# Tuning a minibinder against a glycerol uptake antiterminator

The target is the glycerol uptake operon antiterminator regulatory protein from Bacillales, or possibly one domain of it.

Target sequence: MYPIVDIVEHQTIASIHKVEDVDRAIESPVNVIFLMVGSIFNIKELVDRVKAANKHVFLHMEFIEGIAPDRSGVAYVAQNIKPTGIISTKSNLIRGAKENGLMAIQRIFLIDRSAVVRGVKTVEQSEPDAIEVMPGIMPRIIREMTDMTSLPIIAGGLVGNQQEIEEALKAGALAVSAGTSELWA

Starting binder: MPPFPPEDEALLERQRRKIRRALRAIDAVENGSEEAKRLKRALNELFHEYVALKRELRRRQAQ

Predicted complex (target, then binder):
């Protein structure tokens, strides 16, 4: 059983790209928050704020200024910052997060059809808790991914309206990450 | 999020058992086969049913 399926209750995930939007996400119905922003100076406080609101928080390892996206950086995050999990494009960071007791979401960019096949091979080896597929506005590709893997799929990137959220969910995405606060309803 | 009452948790556990059974069925078939594709689609439907059940139970608690 994949832990991400247990924790998702609202199928829109708030993707945070500006620190000032954290409180808006906390006040919304979403229960899972992706932090795509932050630095070694403020990331722990941001994580603590989300957790104090009884919401789940994932950090994009590559986007934390001042923390290297490597095995030591992941261990530091797990021991000192203690998010629910991490997001990364790098398979070694997915494995490092799991070794440190964090959930791990592997982000895959679907540039072309060969990227779909490579993405599936990648996740078979790294064994994340979920895949985030980018962009999130290609329902046919989301559907194809659900045929190719048992992993839960999160659709993210370029999601701009409720119709696109609904289409991604209908195509098989477990949840949809959206960066626009109007969609956090 | 507040914990679910025991009767609601029993419903959720039944869905989790379905999901675990579906995962075992996928492990038992050849990867890439048509049967594997059908089982993966069925598993994905169980994920959606589980999340939908959680939302429904939360909605009933709010009434």
């Amino acid at each position: 059983m994949y832990p991400i399926v247990d924790i998702v209750e609202h199928q829109t995930i708030a993707s945070i790209h500006k620190v000032e939007d954290v409180d808006r996400a906390i006040e919304s119905p979403v229960n899972v928050i992706f932090l795509m922003v932050g630095s070694i100076f403020n990331i722990k406080e941001l994580v603590d704020r989300v957790k104090a609101a009884n919401k789940h928080v994932f950090l994009h390892m590559e986007f934390i200024e001042g923390i290297a996206p490597d095995r030591s950086g992941v261990a530091y995050v797990a021991q000192n910052i203690k998010p629910t999990g991490i997001i990364s494009t790098k398979s070694n960071l997915i494995r490092g997060a799991k070794e440190n007791g964090l959930m791990a979401i592997q982000r895959i960019f679907l540039i072309d059809r060969s990227a779909v096949v490579r993405g599936v091979k990648t996740v078979e080896q790294s064994e994340p808790d979920a895949i985030e597929v980018m962009p999130g506005i290609m329902p046919r590709i989301i559907r194809e991914m659900t045929d190719m893997t048992s992993l839960p799929i999160i659709a993210g990137g370029l999601v701009g309206n409720q119709q696109e959220i609904e289409e991604a969910l209908k195509a098989g995405a477990l949840a949809v990450s959206a960066g626009t606060s109007e969609l956090w309803a | 999020m507040p914990p679910f009452p025991p009767e609601d948790e029993a419903l959720l556990e039944r869905q989790r058992r379905k999901i675990r059974r579906a995962l075992r069925a996928i492990d038992a078939v050849e990867n890439g086969s048509e049967e594997a594709k059908r089982l993966k689609r069925a598993l994905n439907e169980l994920f959606h049913e589980y999340v939908a059940l959680k939302r429904e139970l939360r909605r009933r608690q709010a009434q």

The site joins the target's N-terminal stretch, Met1 to Gln11, with the segments from Thr146 to Pro152 and Leu169 to Leu174. The 63-residue binder lays its second helix across this surface, with the first helix alongside.

All structures and binding effects here are computed predictions, not laboratory measurements. Each candidate carries one binder mutation and is compared with the current lead, the best design up to that point.

## Leu43→Phe

Leu43, on the binder's second helix, rests against the target's Ser150. How does an aromatic ring fare here?

Prediction: By the score, the candidate is far inferior to the starting design. No reliable pose emerges, so any explanation is tentative, but the rigid ring may need more room than this spot offers.

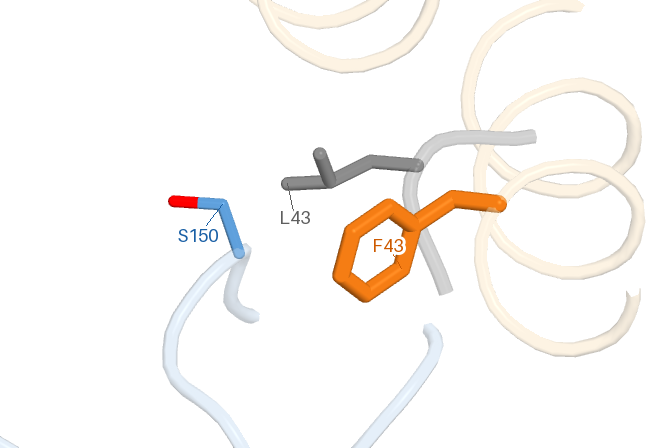
Leu43→Phe beside the target's Ser150, with the old side chain in gray, the new one in orange and target residues in blue. In every panel, a dashed line is a polar contact in that particular model; the description keeps to bonds found in a majority of the models.

## Met1→Ala

The binder's Met1 sits in its opening loop and only grazes the target's Glu9 and Asn54. What happens when it is shortened?

Prediction: The score is about the same, and the lead stays. Alanine still brushes the target's Asn54, and the methionine side chain seems to have contributed little.

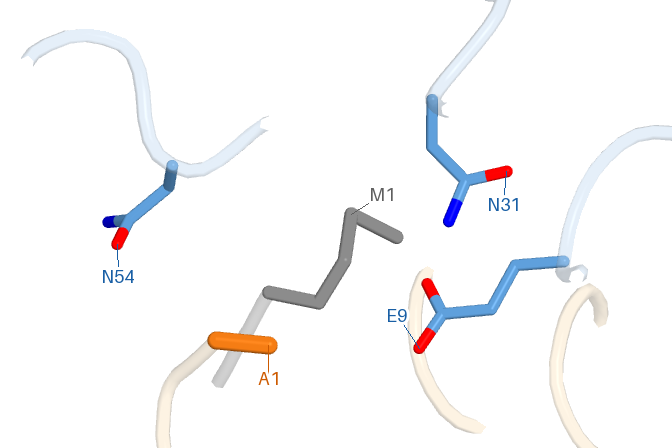
Met1→Ala with the target's Glu9, Asn31 and Asn54.

## Lys54→Phe

From the second helix, Lys54 hydrogen-bonds to the backbone of the target's Val5, Asp6 and Val8 and leans on Glu9. Can phenylalanine take its place?

Prediction: This candidate is far inferior by the score, and its placement on the target is uncertain. Phenylalanine's side chain cannot donate hydrogen bonds, which probably leaves those backbone oxygens without a partner.

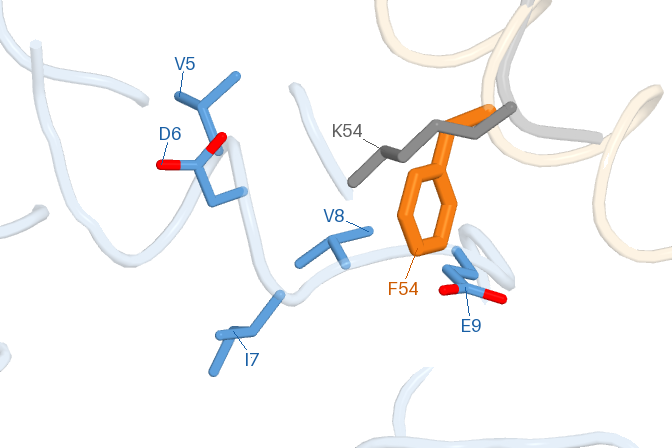
Lys54→Phe laid onto the earlier design's pose, beside target residues Val5 to Glu9.

## Lys40→Trp

Lys40, also on the second helix, lies against the target's Met148 and Thr149 and hydrogen-bonds to the Met148 backbone. What does tryptophan do here?

Prediction: The score marks it as far inferior, with no trustworthy pose. A broad indole may be unable to fit where the slender lysine reaches the backbone.

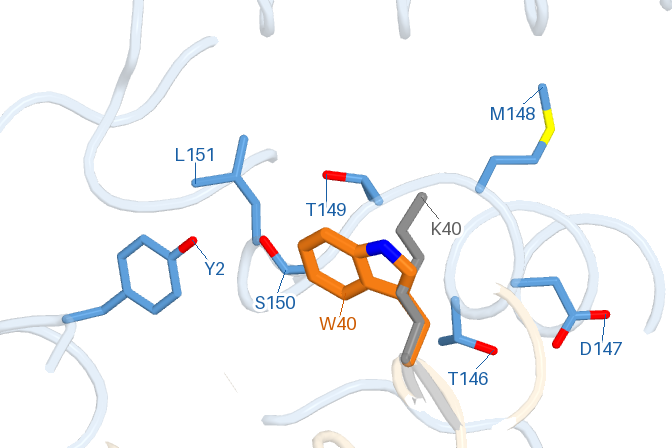
Lys40→Trp laid onto the earlier design's pose, with the target's Tyr2 and Thr146 to Leu151.

## Asn31→Asp

The binder's Asn31, in the loop between its helices, makes only glancing contact with the target's Glu124. What does a negative charge change?

Prediction: The candidate is superior by the score and becomes the current lead. Asp31 has no consistent target contact in this model, though the binder's Lys37 now meets the target's Asp147. Attraction to the target's nearby Lys121 might help, but the contacts do not establish a cause.

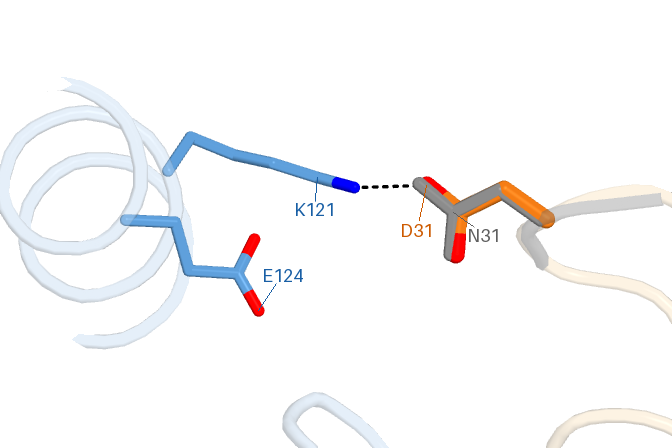
Asn31→Asp with the target's Lys121 and Glu124.

## Lys54→Asn

The lead, now carrying Asp31, still uses Lys54 to bond to the backbone of the target's Val5, Asp6 and Val8. Can a short amide do that job?

Prediction: It comes out far inferior by the score. The new asparagine keeps only the bond to Asp6, and the binder's His48 and Met1 lose hydrogen bonds to the target's Gly172 and Asn54, respectively. Asparagine is probably too short to serve the whole backbone stretch.

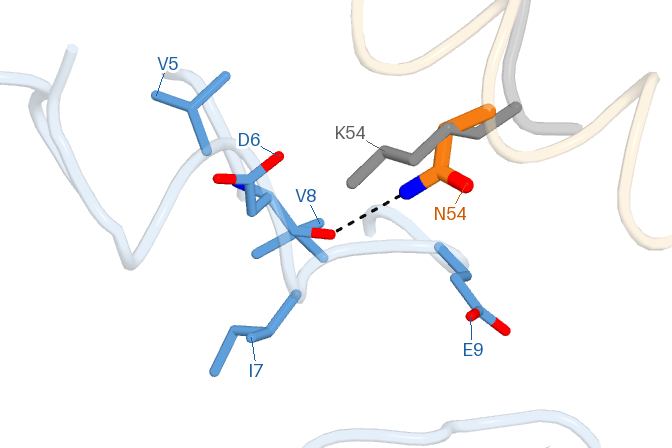
Lys54→Asn beside target residues Val5 to Glu9.

## Arg41→Ala

Arg41 extends from the second helix to form a salt bridge with the target's Asp147. What follows from trimming it to a methyl group?

Prediction: The result is inferior by the score. Alanine scarcely reaches the target's Thr146 and Asp147, and the salt bridge is gone. The cost could reflect lost charge pairing, lost contact surface or both.

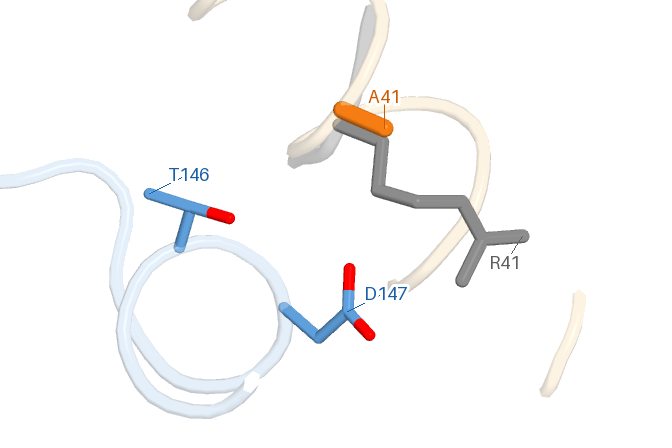
Arg41→Ala with the target's Thr146 and Asp147.

## Lys40→Asp

In the current lead, Lys40 lies along the target's Asp147, Met148 and Thr149 and bonds to the Met148 backbone. What if its charge is reversed?

Prediction: The candidate is far inferior by the score. The binder adopts a different pose, with Asp40 hydrogen-bonding to the target's His60 and Thr89, touching Phe63 and sitting against the like-charged Glu62. Aspartate cannot donate the original hydrogen bond and would likely be repelled by Asp147, which may explain the move.

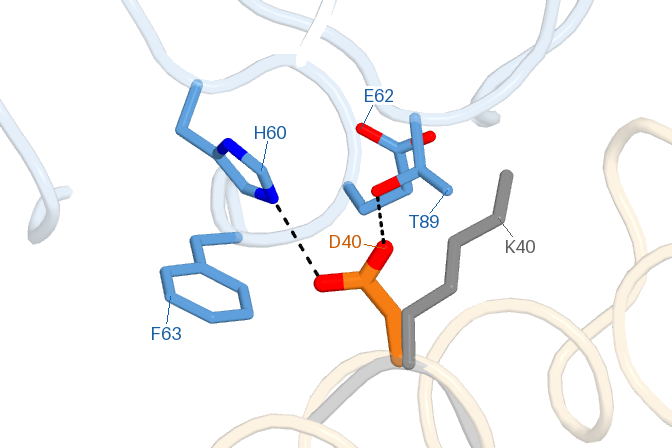
Lys40→Asp with the old binder laid onto the new pose, near the target's His60, Glu62, Phe63 and Thr89.

## Leu23→Lys

Leu23, on the first helix, sits against the target's Tyr2. How does a longer, charged side chain compare?

Prediction: Superior by the score, this candidate takes over as the current lead. Lys23 keeps the Tyr2 contact and also reaches the target's Ser150. The binder's Ile19 and Leu43 join in around Tyr2, while its Tyr50 loses touch with the target's Met1. Lysine's carbon chain plausibly replaces leucine's packing, and its tip suits a polar neighbor.

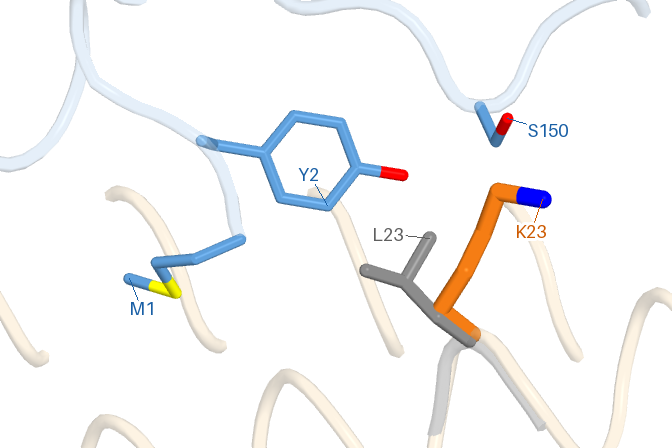
Leu23→Lys with the target's Met1, Tyr2 and Ser150.

## Leu43→Asn

With Asp31 and Lys23 both in place, Leu43 touches the target's Tyr2 and Ser150. Does this position need to be hydrophobic?

Prediction: The score barely moves, so the lead keeps leucine. Asn43 hydrogen-bonds to the Ser150 backbone, while binder positions 19, 23 and 43 all lose contact with Tyr2. The new bond may offset the lost packing. Given the phenylalanine result, size seems to matter more here than polarity.

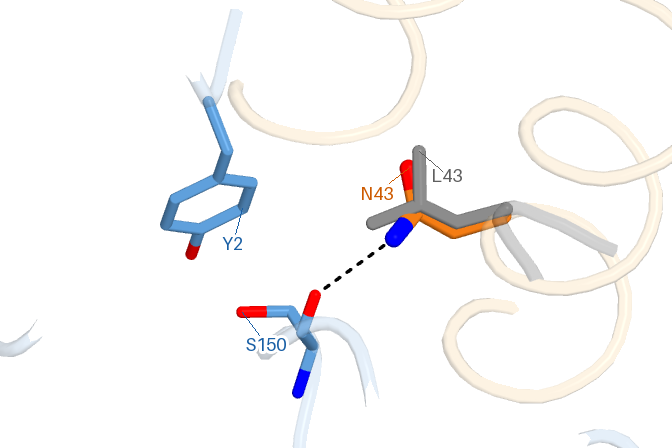
Leu43→Asn with the target's Tyr2 and Ser150.

## Lys40→Arg

Lys40 runs along the target's Asp147 to Thr149, bonding to the Met148 backbone. Is arginine interchangeable with it?

Prediction: The two are about level by the score, and lysine stays. Arg40 still contacts Met148 and Thr149 but bonds to the Asp147 backbone instead, and it comes near the target's positively charged Lys121. One flexible hydrogen-bond donor appears to stand in for another.

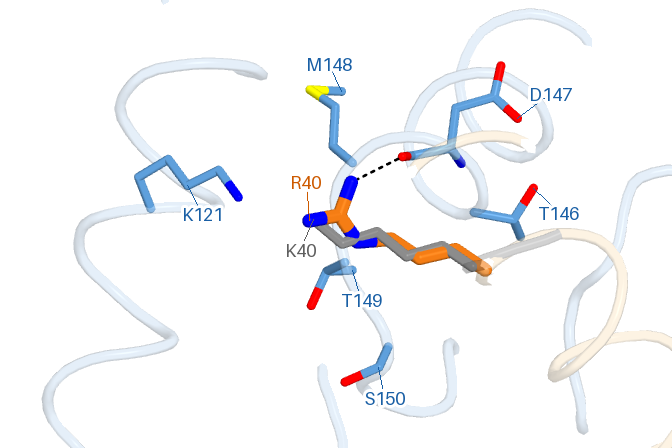
Lys40→Arg with the target's Lys121 and Thr146 to Ser150.

## Arg41→Tyr

The lead's Arg41 both rests on the target's Asp147 and forms a salt bridge with it. What does an uncharged aromatic residue do instead?

Prediction: It roughly ties the lead by the score and is not adopted. Tyr41 lies against the target's Arg143, and its backbone hydrogen-bonds to that of Thr146. Elsewhere, the binder's Arg16 loses its salt bridge to the target's Asp6. The Asp147 bridge seems replaceable if the new residue makes contacts of its own, which alanine hardly does.

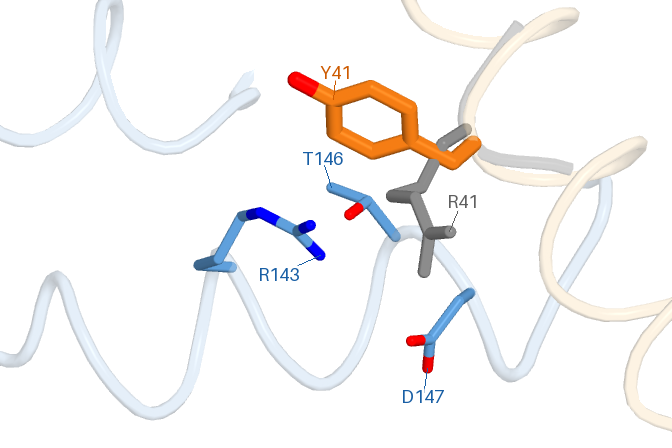
Arg41→Tyr with the target's Arg143, Thr146 and Asp147.

## Phe47→Arg

Midway along the second helix, Phe47 nestles among the target's Tyr2, Val5 and Pro152. How does arginine fare in that setting?

Prediction: By the score, it is inferior to the lead. Arg47 retains Val5 and Pro152 and hydrogen-bonds to the target's Ser150 backbone, but both it and the binder's Ile19 lose Tyr2. This largely nonpolar patch probably suits a ring better than a charged group.

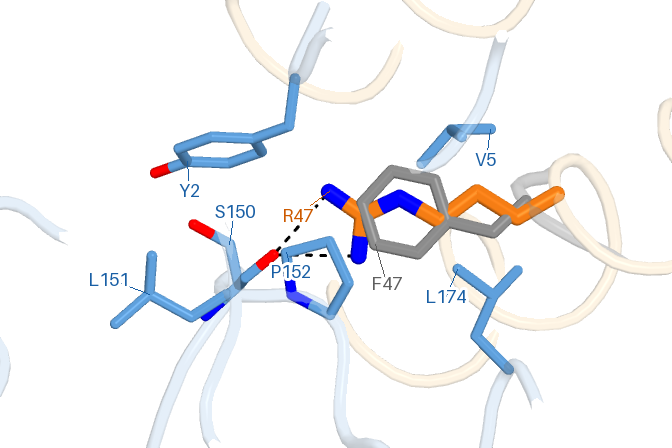
Phe47→Arg with the target's Tyr2, Val5, Ser150 to Pro152 and Leu174.

## Pro5→Ser

Pro5 lies in the binder's opening loop and has no lasting contact with the target. Does a more flexible residue make a difference?

Prediction: The score is essentially unchanged, as is the lead. Serine also stays clear of the target. The backbone hydrogen bond between the binder's Met1 and the target's Asn54 disappears, apparently at little cost.

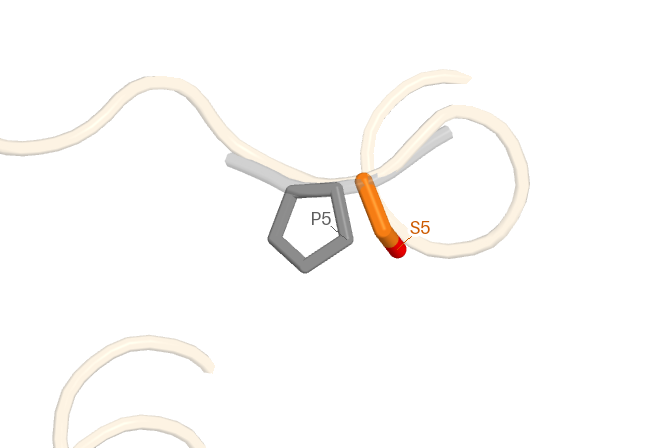
Pro5→Ser, with no target residue close enough to be drawn.

## Met1→Thr

In the current lead, the binder's Met1 touches the target's Glu9 and Asn31 and shares a backbone hydrogen bond with its Asn54. What does a small polar residue change?

Prediction: Candidate and lead are comparable by the score, so methionine remains. Threonine only skims the target's Glu9 and Asn54, suggesting that these terminal contacts carry little weight.

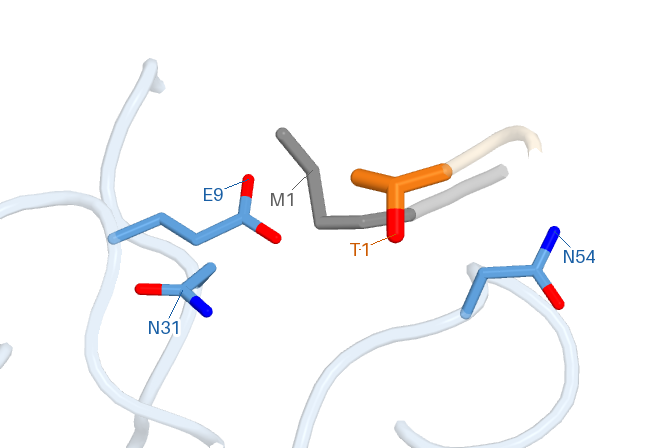
Met1→Thr with the target's Glu9, Asn31 and Asn54.

## Met1→Ala alongside Lys23 and Asp31

The binder's Met1 engages the target's Glu9, Asn31 and Asn54 more closely in this lead than in the starting design. How does alanine fare in this context?

Prediction: The score shows no real difference, and the mutation is dropped. Alanine makes faint contact with the target's Glu9 and Asn54, and the binder's Val51 loses the target's Val8. The first position again looks permissive.

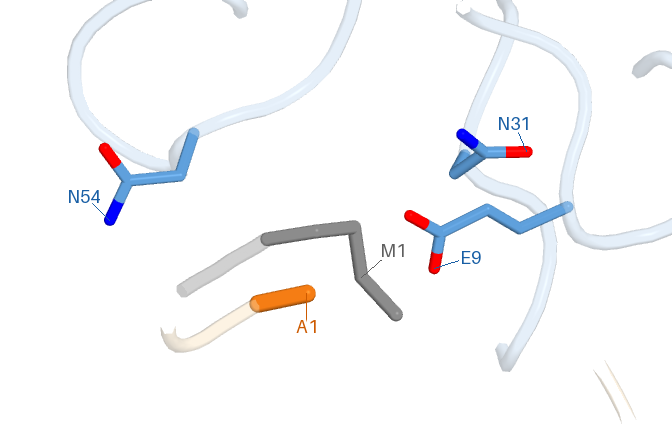
Met1→Ala with the target's Glu9, Asn31 and Asn54.

## Lys54→Gln

Lys54 bonds to the backbone of the target's Val5, Asp6 and Val8 while resting on Glu9. What about an amide one carbon longer than asparagine?

Prediction: Glutamine is on a par with lysine by the score, and the lead stands. It preserves the bonds to Val5, Asp6 and Val8, though it gives up the Glu9 contact. Together with phenylalanine and asparagine, this suggests that reach and hydrogen-bond donation matter more than positive charge.

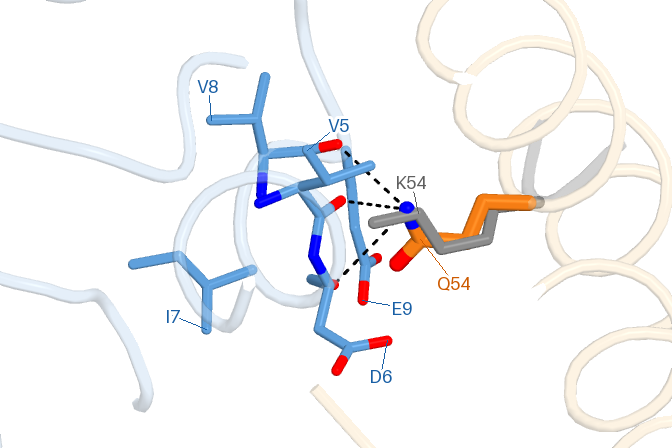
Lys54→Gln beside target residues Val5 to Glu9.

## Lys40→Asn

Lys40 contacts the target's Asp147, Met148 and Thr149 and bonds to the Met148 backbone. Can a short, neutral side chain substitute?

Prediction: The score is much the same, and the mutation is not carried forward. Asn40 hydrogen-bonds to the backbone of the target's Asp147 and Ser150 and touches Asp147 and Thr149. Asparagine resembles aspartate in shape, so their different outcomes likely reflect its neutrality and its ability to donate hydrogen bonds.

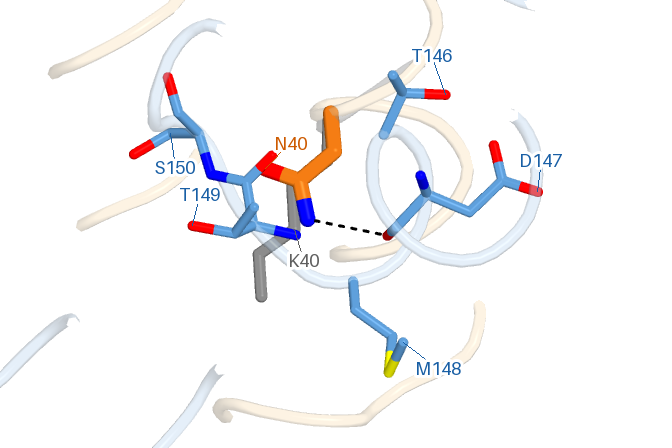
Lys40→Asn beside target residues Thr146 to Ser150.

## The final design

The best design combines Asn31→Asp and Leu23→Lys and is far superior to the start by the score.

Final sequence: MPPFPPEDEALLERQRRKIRRAKRAIDAVEDGSEEAKRLKRALNELFHEYVALKRELRRRQAQ

Its interface is predicted with confidence. In this model, the binder's Asp31 forms a salt bridge with the target's Lys121. That could account for its benefit, though the bridge is not seen when the mutation first enters.

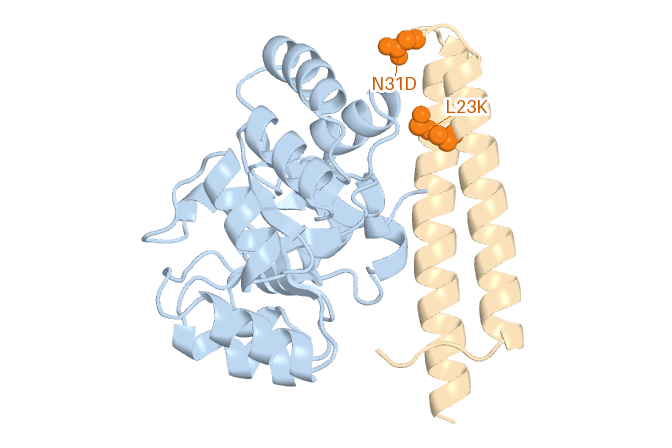
The final complex, with the target in pale blue, the binder in pale orange and the side chains that differ from the start as orange spheres.

## What this target wants from a binder

The predictions favor hydrogen-bond donors on the second helix, aimed at the target's backbone. Binder position 54 needs the reach of lysine or glutamine to meet Val5, Asp6 and Val8, and does poorly with asparagine or phenylalanine. Position 40, facing Asp147 to Ser150, accepts lysine, arginine or asparagine, while tryptophan and aspartate are best avoided.

Between them, phenylalanine is favored over arginine at position 47, against the target's Tyr2, Val5 and Pro152. Position 43 takes a modest side chain, leucine or asparagine, rather than phenylalanine. Position 41 does better with a large residue that reaches the target, such as arginine or tyrosine, than with alanine.

Outside that helix, the predictions favor lysine at position 23, beside the target's Tyr2 and Ser150, and aspartate at position 31, near its Lys121. Binder positions 1 and 5 tolerate the changes tried. The binder's Asn44, His48, Tyr50 and Arg58 also make modelled hydrogen bonds or salt bridges with the target, but their preferences remain untested.